Substitutions in an antibody Fv against ferrous iron transport protein A

The target was ferrous iron transport protein A from the Terrabacteria group.

Target sequence: MENHTLSETKPGQRYIVKEIKDEARLVNRLSSMGLLCGSTIDVCQNNRKQPVLIFTRDTLIAIGREESKKIMVGGFENE

Starting Fv, numbered sequentially along its heavy (H:) and light (L:) chains: VH: DVQLQESGPGLVKPSQSLSLTCSVTGYSITRRGIWSWIRQFPGNKLEWMGYISYSGGTIFNPSLKSRFSITRDTSKNQFFLKLNSVTTEDTATYYCTRLDFATGALQFWGQGTSVTVSS VL: DIQLTQTTSSLSASLGDRVTISCRASQDVSGILNWYQQKPDGTVKLLIYYASNLHSGVPSRFTASGSGRDYSLAISNLEQEDIATYFCQQIFSKPWTFGGGTKLEIK

A model of the two together, with the target as the first chain:
């Protein structure tokens, strides 16, 4: 299964966070908002050069475009 | 098609509680989306009051603090607001809405129900 | 809280005109801003989501743009059915907030 960056996702689709690349500050900040490897996310808005709006753990979070390129996600299995 | 309909009393006395129901047809409230209450004051100002998500989690506008809650009954496909200790300043038209994840916007609105708080 | 200011509360225009409605945020909302139309009977419709995306079924004479703190909605070739109040809304941060509205009347 091919991984995508969060920046490459489509609105209306659900993903699972696979990896957060390699910045301790970013990992800590996202973790404090409940966004970790294994988290399920719903992508709500994603336009080029703008933040990605996601829904996770009952809240909407805006993730900056540059940060979204560092978050790897995969498709959610049918179940 | 998704349809939302508000219902409840049109008149409430000060210091009492306001309770309203949003009845949803054409889509389960447990399926993806965010279900909100919005009110519109005389003079047209809109205020987001809070939401309940498809998974049941709630977020409220801090301006309403402990006075406000949202609950749901998934078997009836309804969600509710309760606003305690009302004053005349809570007089408004109340709307229930659904945020759709494909747009990230309040795509579906009820017709609105008018509530007057008066002695 | 992010305040949205629609400096023009009321507009009067003629059929066929083009009008522009402004919305300025008190801080950067990064394009996470929507536009709604409220008809005189109180019904509300989504027009534009995420600053510039036209919602399905909305006439192409509605357009919108903006970034950062400054956003606008334009309506070309005004028709009688465009008599309404127009609201911007941000969902960039909670609490979600609306602009004060711009009422459009046709002379």
């Amino acid at each position: 299964m091919e991984n995508h960056t969060l920046s490459e996702t489509k609105p209306g689709q659900r993903y699972i966070v696979k990896e957060i690349k390699d910045e301790a500050r970013l990992v800590n900040r996202l973790s404090s908002m409940g966004l970790l490897c294994g988290s399920t996310i719903d992508v709500c808005q994603n336009n080029r050069k703008q933040p990605v709006l996601i829904f996770t753990r009952d809240t909407l979070i805006a993730i900056g475009r540059e940060e979204s390129k560092k978050i790897m996600v995969g498709g959610f299995e049918n179940e | 098609d998704v349809q939302l309909q508000e219902s409840g009393p049109g008149l409430v006395k000060p210091s009492q509680s306001l309770s309203l129901t949003c009845s949803v047809t054409g889509y389960s409230i447990t399926r993806r989306g965010i279900w909100s209450w919005i009110r519109q004051f005389p003079g047209n100002k809109l205020e987001w009051m809070g939401y309940i998500s498809y998974s049941g989690g709630t977020i409220f506008n801090p301006s309403l603090k402990s006075r406000f809650s949202i609950t749901r009954d998934t078997s009836k496909n309804q969600f509710f607001l309760k606003l305690n200790s009302v004053t005349t300043e809570d007089t408004a038209t109340y709307y229930c809405t659904r945020l759709d994840f494909a747009t990230g916007a309040l795509q579906f609105w009820g017709q609105g129900t008018s509530v007057t708080v008066s002695s | 809280d992010i305040q949205l200011t629609q400096t023009t509360s009321s507009l009067s225009a003629s059929l066929g005109d083009r009008v522009t409605i402004s919305c300025r945020a008190s801080q950067d909302v990064s394009g996470i801003l929507n536009w709604y139309q409220q008809k005189p009977d109180g019904t509300v419709k989504l027009l534009i989501y995420y600053a510039s995306n036209l919602h399905s079924g909305v006439p192409s004479r509605f357009t919108a743009s903006g970034s950062g703190r400054d956003y606008s909605l334009a309506i070309s070739n005004l028709e009688q059915e465009d008599i309404a109040t127009y609201f911007c809304q941000q969902i960039f941060s909670k609490p979600w907030t609306f602009g004060g509205g711009t009422k459009l009347e046709i002379k």

All structures, and every verdict on whether binding rose, fell or held, were computed rather than measured.

The first candidate, built from the starting design, carried F to M at position H:101 and G to Y at position L:31. It was predicted to be the weaker binder. H:F101 in CDR-H3 had rested against target D42, C44 and F55, while L:G31 in CDR-L1 had grazed target Q50. The candidate could not be placed reliably on the target, so either the lost aromatic ring or the added light-chain bulk may have been responsible.

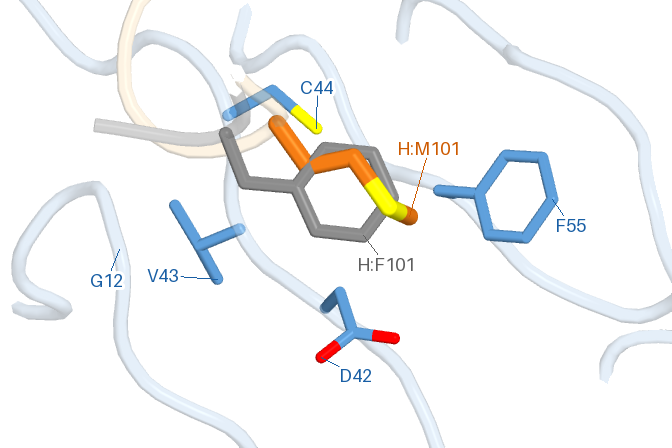
F to M at position H:101, overlaid on the earlier pose, with the old side chain gray, the new one orange and target residues including D42, C44 and F55 blue. Dashes in these pictures mark polar contacts in a single prediction; the text goes by what most predictions agree on, which may be fewer bonds.

A candidate with I to S at position H:34 and G to N at position H:57 was predicted to bind far worse than the starting design. H:I34 in CDR-H1 had lain against target F55 and L60, and H:G57 in CDR-H2 had just reached target D58. No dependable complex emerged. A small polar serine plausibly covered that hydrophobic pair poorly, although the asparagine could also have done the damage.

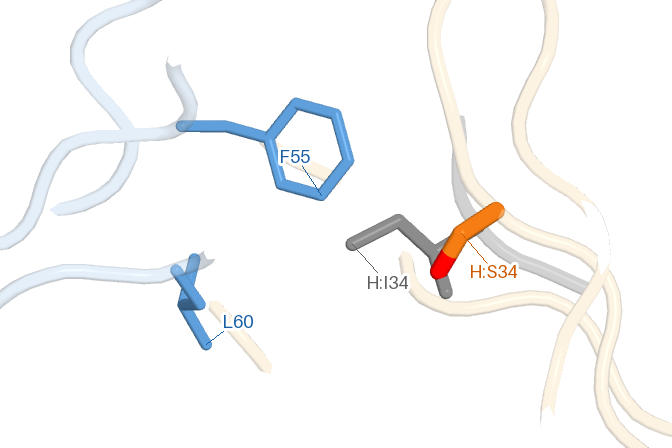
I to S at position H:34, beside target F55 and L60.

With Y to F at position L:50, binding was expected to stay level with the starting design, which was retained. This CDR-L2 tyrosine had contacted target Q45, N47 and Q50 and hydrogen-bonded to the backbone of target P51. Phenylalanine kept the packing but lacked the hydroxyl for the bond, suggesting that the ring did most of the work.

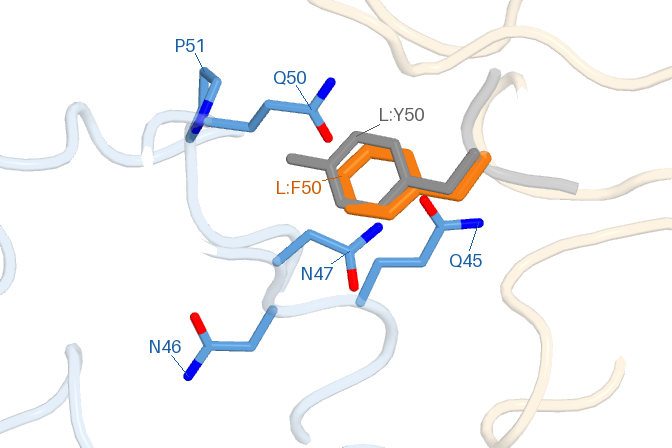
Y to F at position L:50, with target Q45, N47, Q50 and P51.

G to V at position H:57, again made in the starting design, gave a much weaker predicted binder. Glycine had only brushed target D58, and the valine candidate had no trustworthy placement. The loop may have lacked room for a branched side chain, or needed a backbone shape that valine disfavors.

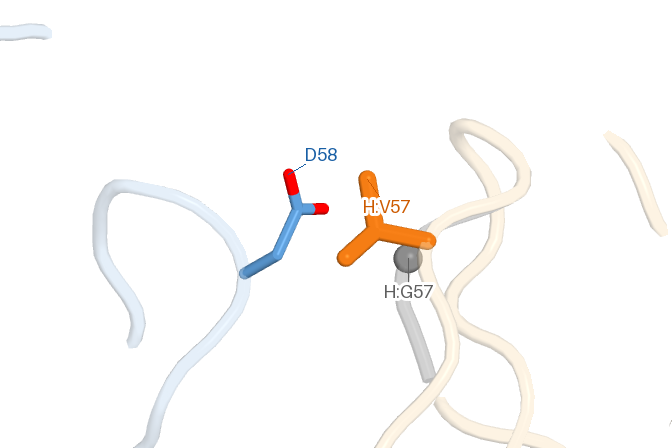
G to V at position H:57, near target D58.

The candidate with S to D at position H:53 bound far worse than the starting design in the prediction. H:S53 in CDR-H2 had touched target F55 and hydrogen-bonded to target D58. The new contacts could not be established, but repulsion between two neighboring carboxylates was a likely cause.

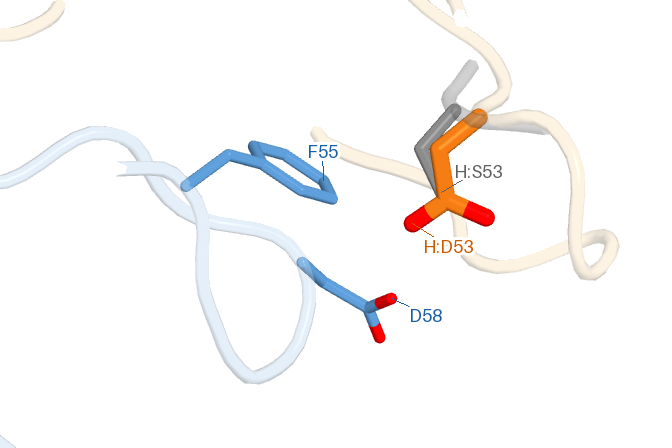
S to D at position H:53, with target F55 and D58.

After G to S at position H:57 and A to D at position H:102, binding was expected to match the starting design, and neither substitution was kept. H:S57 settled against target D58 more fully than glycine had. In CDR-H3, H:A102 had skimmed target P11, G12 and C44, whereas aspartate made no lasting contact. Position H:57 thus seemed to accept a small side chain, at least in this pairing.

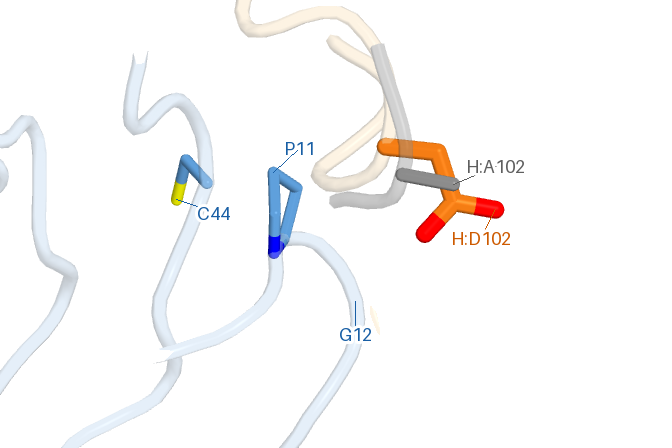
A to D at position H:102, near target P11, G12 and C44.

S to T at position H:53 and F to W at position H:101 were introduced together into the starting design. This candidate was the stronger predicted binder and became the best design so far. Threonine preserved serine's contact with target F55 and its hydrogen bond to target D58, and added packing against D58. The larger ring at H:101 kept target C44 but exchanged D42 and F55 for the hydrophobic L53 and L60.

The whole Fv also shifted. H:Y51 gained a hydrogen bond to the backbone of target L60, H:L99 reached the same leucine, and L:I32 met target P51. H:R32 lost its salt bridge to target D42 and its bond to the backbone of target G12, but also left the like charge of target R14. Better hydrophobic burial may have explained the gain, though neither substitution was tested alone.

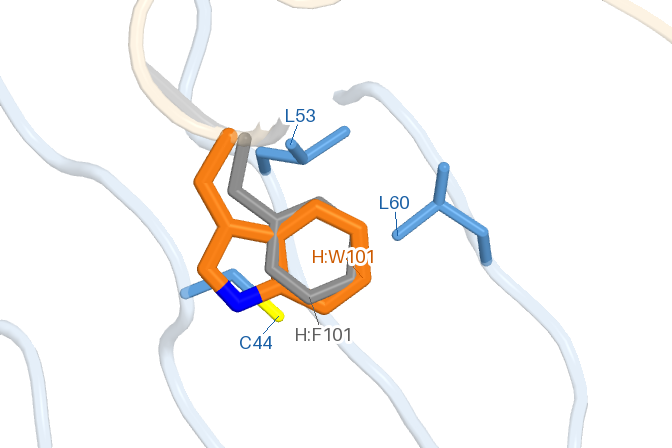
F to W at position H:101, with the old binder overlaid on the new pose beside target C44, L53 and L60.

A candidate combining Y to M at position H:51 with T to W at position H:103 was predicted to bind far worse than the best design so far. H:Y51 in CDR-H2 had bonded to the backbone of target L60, while H:T103 in CDR-H3 had no stable contact. The resulting complex was too uncertain to read. Methionine could not replace the tyrosine hydroxyl, and the bulky tryptophan might also have disturbed its loop.

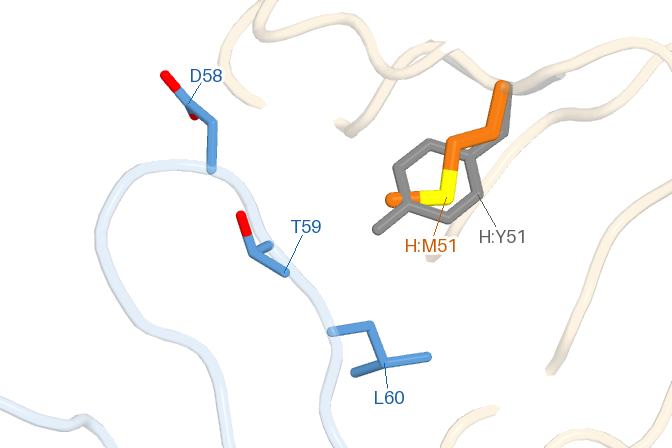
Y to M at position H:51, overlaid on the earlier pose with target D58, T59 and L60.

With I to N at position L:32 and K to A at position L:94, binding was expected to fall far below the best design so far. L:I32 in CDR-L1 had covered target P51, A62 and I63, and L:K94 in CDR-L3 had hydrogen-bonded to the backbone of target L60. No convincing arrangement was found, perhaps because an amide suited that nonpolar patch poorly, because the lysine was missed, or both.

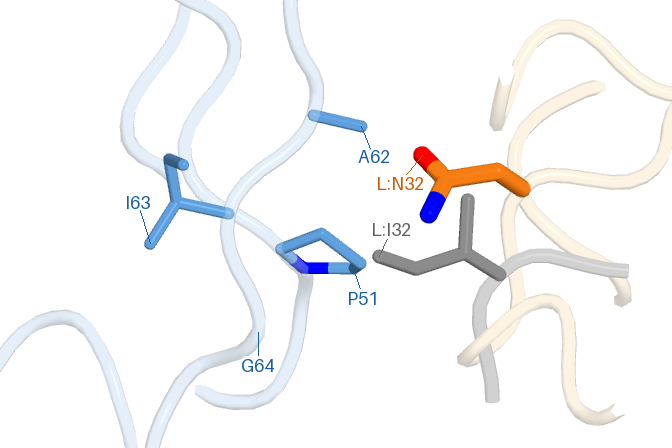
I to N at position L:32, with target P51, A62, I63 and G64.

Y to F at position L:50 was then made in the best design so far. The result was the stronger predicted binder and was carried forward. Tyrosine had contacted target Q50 and P51, and phenylalanine added Q45, while H:W101 traded target L53 for F55. In the shifted pose the tyrosine no longer had its hydrogen bond, so shedding the hydroxyl may have helped where it had earlier been neutral.

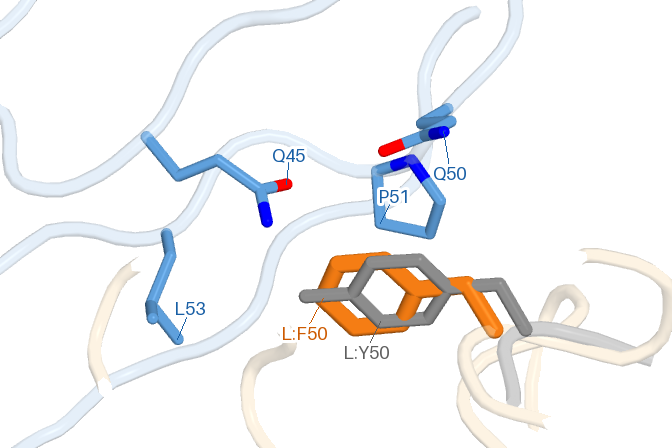
Y to F at position L:50, with target Q45, Q50, P51 and L53.

The candidate with S to L at position L:30 was predicted to bind about as well as the best design so far and was set aside. Serine in CDR-L1 had scarcely reached target P51 and G64, whereas the longer leucine lay against target G64 and E67. Meanwhile L:F50 lost target Q45, which may have offset the new packing.

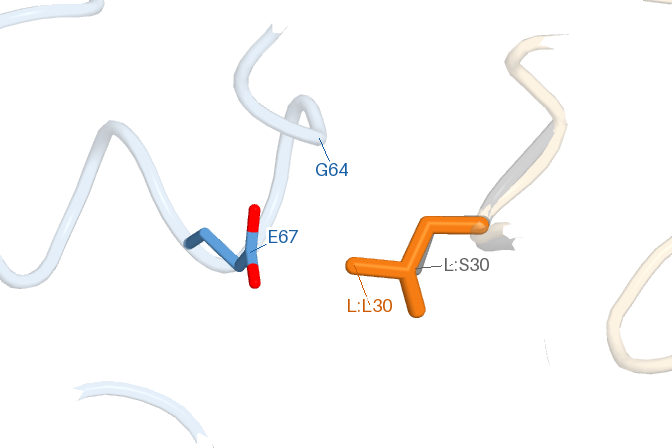
S to L at position L:30, beside target G64 and E67.

When I to V at position H:34 accompanied S to L at position L:30, binding was expected to increase, and both entered the best design so far. Valine kept isoleucine's contact with target L60, and leucine again reached target G64 and E67. Packing was lost between H:T53 and target D58, L:I32 and target I63, and L:F50 and target Q45. Since leucine alone had been neutral, the smaller valine appeared to matter, by itself or in combination, but the contacts did not show why.

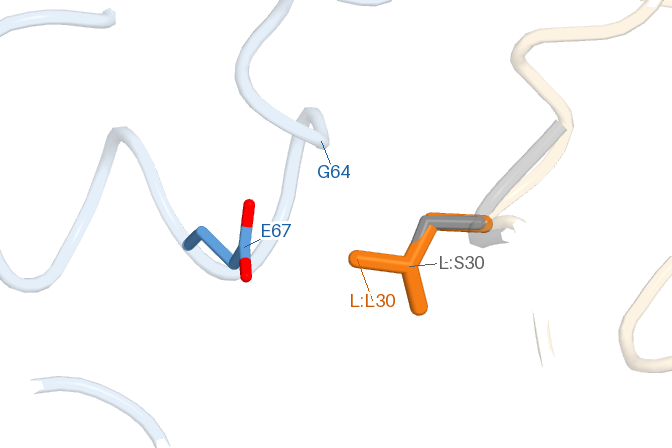
S to L at position L:30 in the paired candidate, with target G64 and E67.

A candidate with T to I at position H:53 and W to H at position H:101 was built from that design and predicted to be much the weaker binder. Isoleucine kept target F55 and added D58, but offered the carboxylate no hydroxyl. Histidine kept target C44 and F55 while losing tryptophan's contact with L60 and its backbone hydrogen bond to Q45. Although H:V34 gained target F55, H:I59, L:L30 and L:N53 lost packing against target T59, G64 and Q50, respectively. Either the smaller, more polar ring or the missing hydroxyl could have been costly.

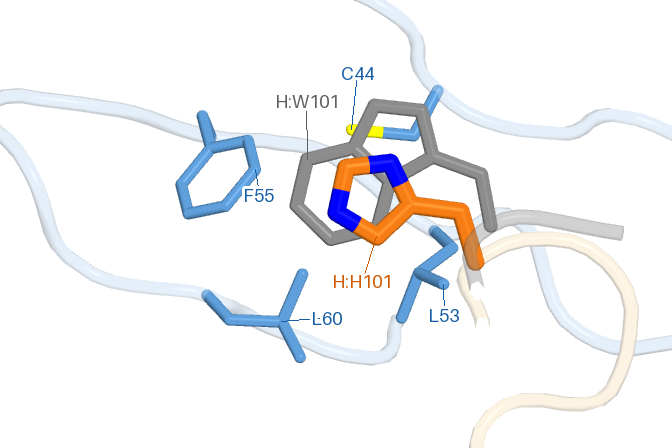
W to H at position H:101, with target C44, L53, F55 and L60.

The candidate with R to K at position H:32 and Y to V at position L:49 was predicted to bind better and became the best design so far. Neither arginine nor lysine at this CDR-H1 position held a persistent target contact. The framework residue L:Y49 had grazed target Q50, and valine gave that up. H:T53 regained its packing against target D58, hinting at an indirect effect that the substituted residues' own contacts did not explain.

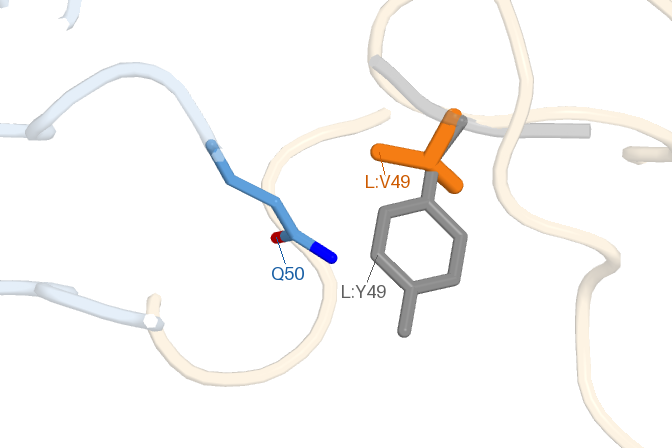
Y to V at position L:49, near target Q50.

With Y to L at position H:54, binding was expected to decrease relative to the best design so far, and the substitution was dropped. Both side chains at this CDR-H2 position touched target F55, so the contacts alone did not separate them. An aromatic ring may simply have been the better partner for that phenylalanine.

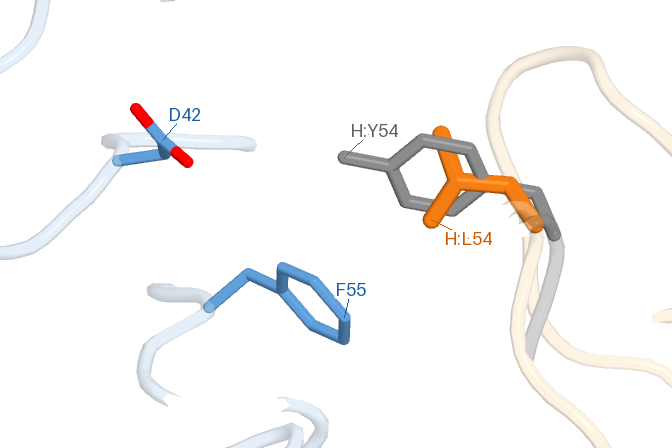
Y to L at position H:54, with target D42 and F55.

The best design overall carried H:K32, H:V34, H:T53, H:W101, L:L30, L:V49 and L:F50, and was predicted to bind far better than the start.

Final sequence: VH: DVQLQESGPGLVKPSQSLSLTCSVTGYSITRKGVWSWIRQFPGNKLEWMGYITYSGGTIFNPSLKSRFSITRDTSKNQFFLKLNSVTTEDTATYYCTRLDWATGALQFWGQGTSVTVSS VL: DIQLTQTTSSLSASLGDRVTISCRASQDVLGILNWYQQKPDGTVKLLIVFASNLHSGVPSRFTASGSGRDYSLAISNLEQEDIATYFCQQIFSKPWTFGGGTKLEIK

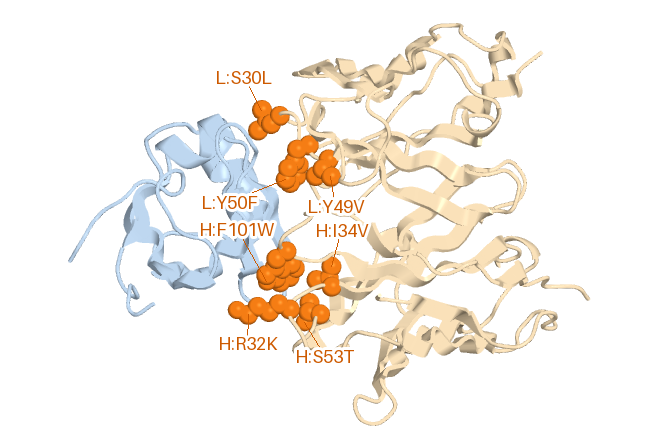
The final complex, with the target pale blue, the binder pale orange and side chains that differ from the start as orange spheres.

The predictions favored a binder that covered target F55 and L60 with hydrophobic side chains: a large aromatic at H:101, tyrosine over leucine at H:54, and valine at H:34, supported by H:L99 and L:W96. Hydrogen bonds bordered this patch, from H:T53 and H:S55 to target D58 and from H:Y51 and L:K94 to the backbone of target L60. On the light chain, the favored design set nonpolar L:I32 against target P51 and A62, L:F50 against target Q50 and P51, and L:L30 against target G64 and E67.

The predictions most clearly disfavored aspartate at H:53 and valine at H:57, both near target D58, where small uncharged residues fared better. Polar replacements at H:34 or L:32, methionine or histidine at H:101, and removal of the hydroxyl at H:51 or H:53 also looked worth avoiding, although each was seen only alongside a second substitution.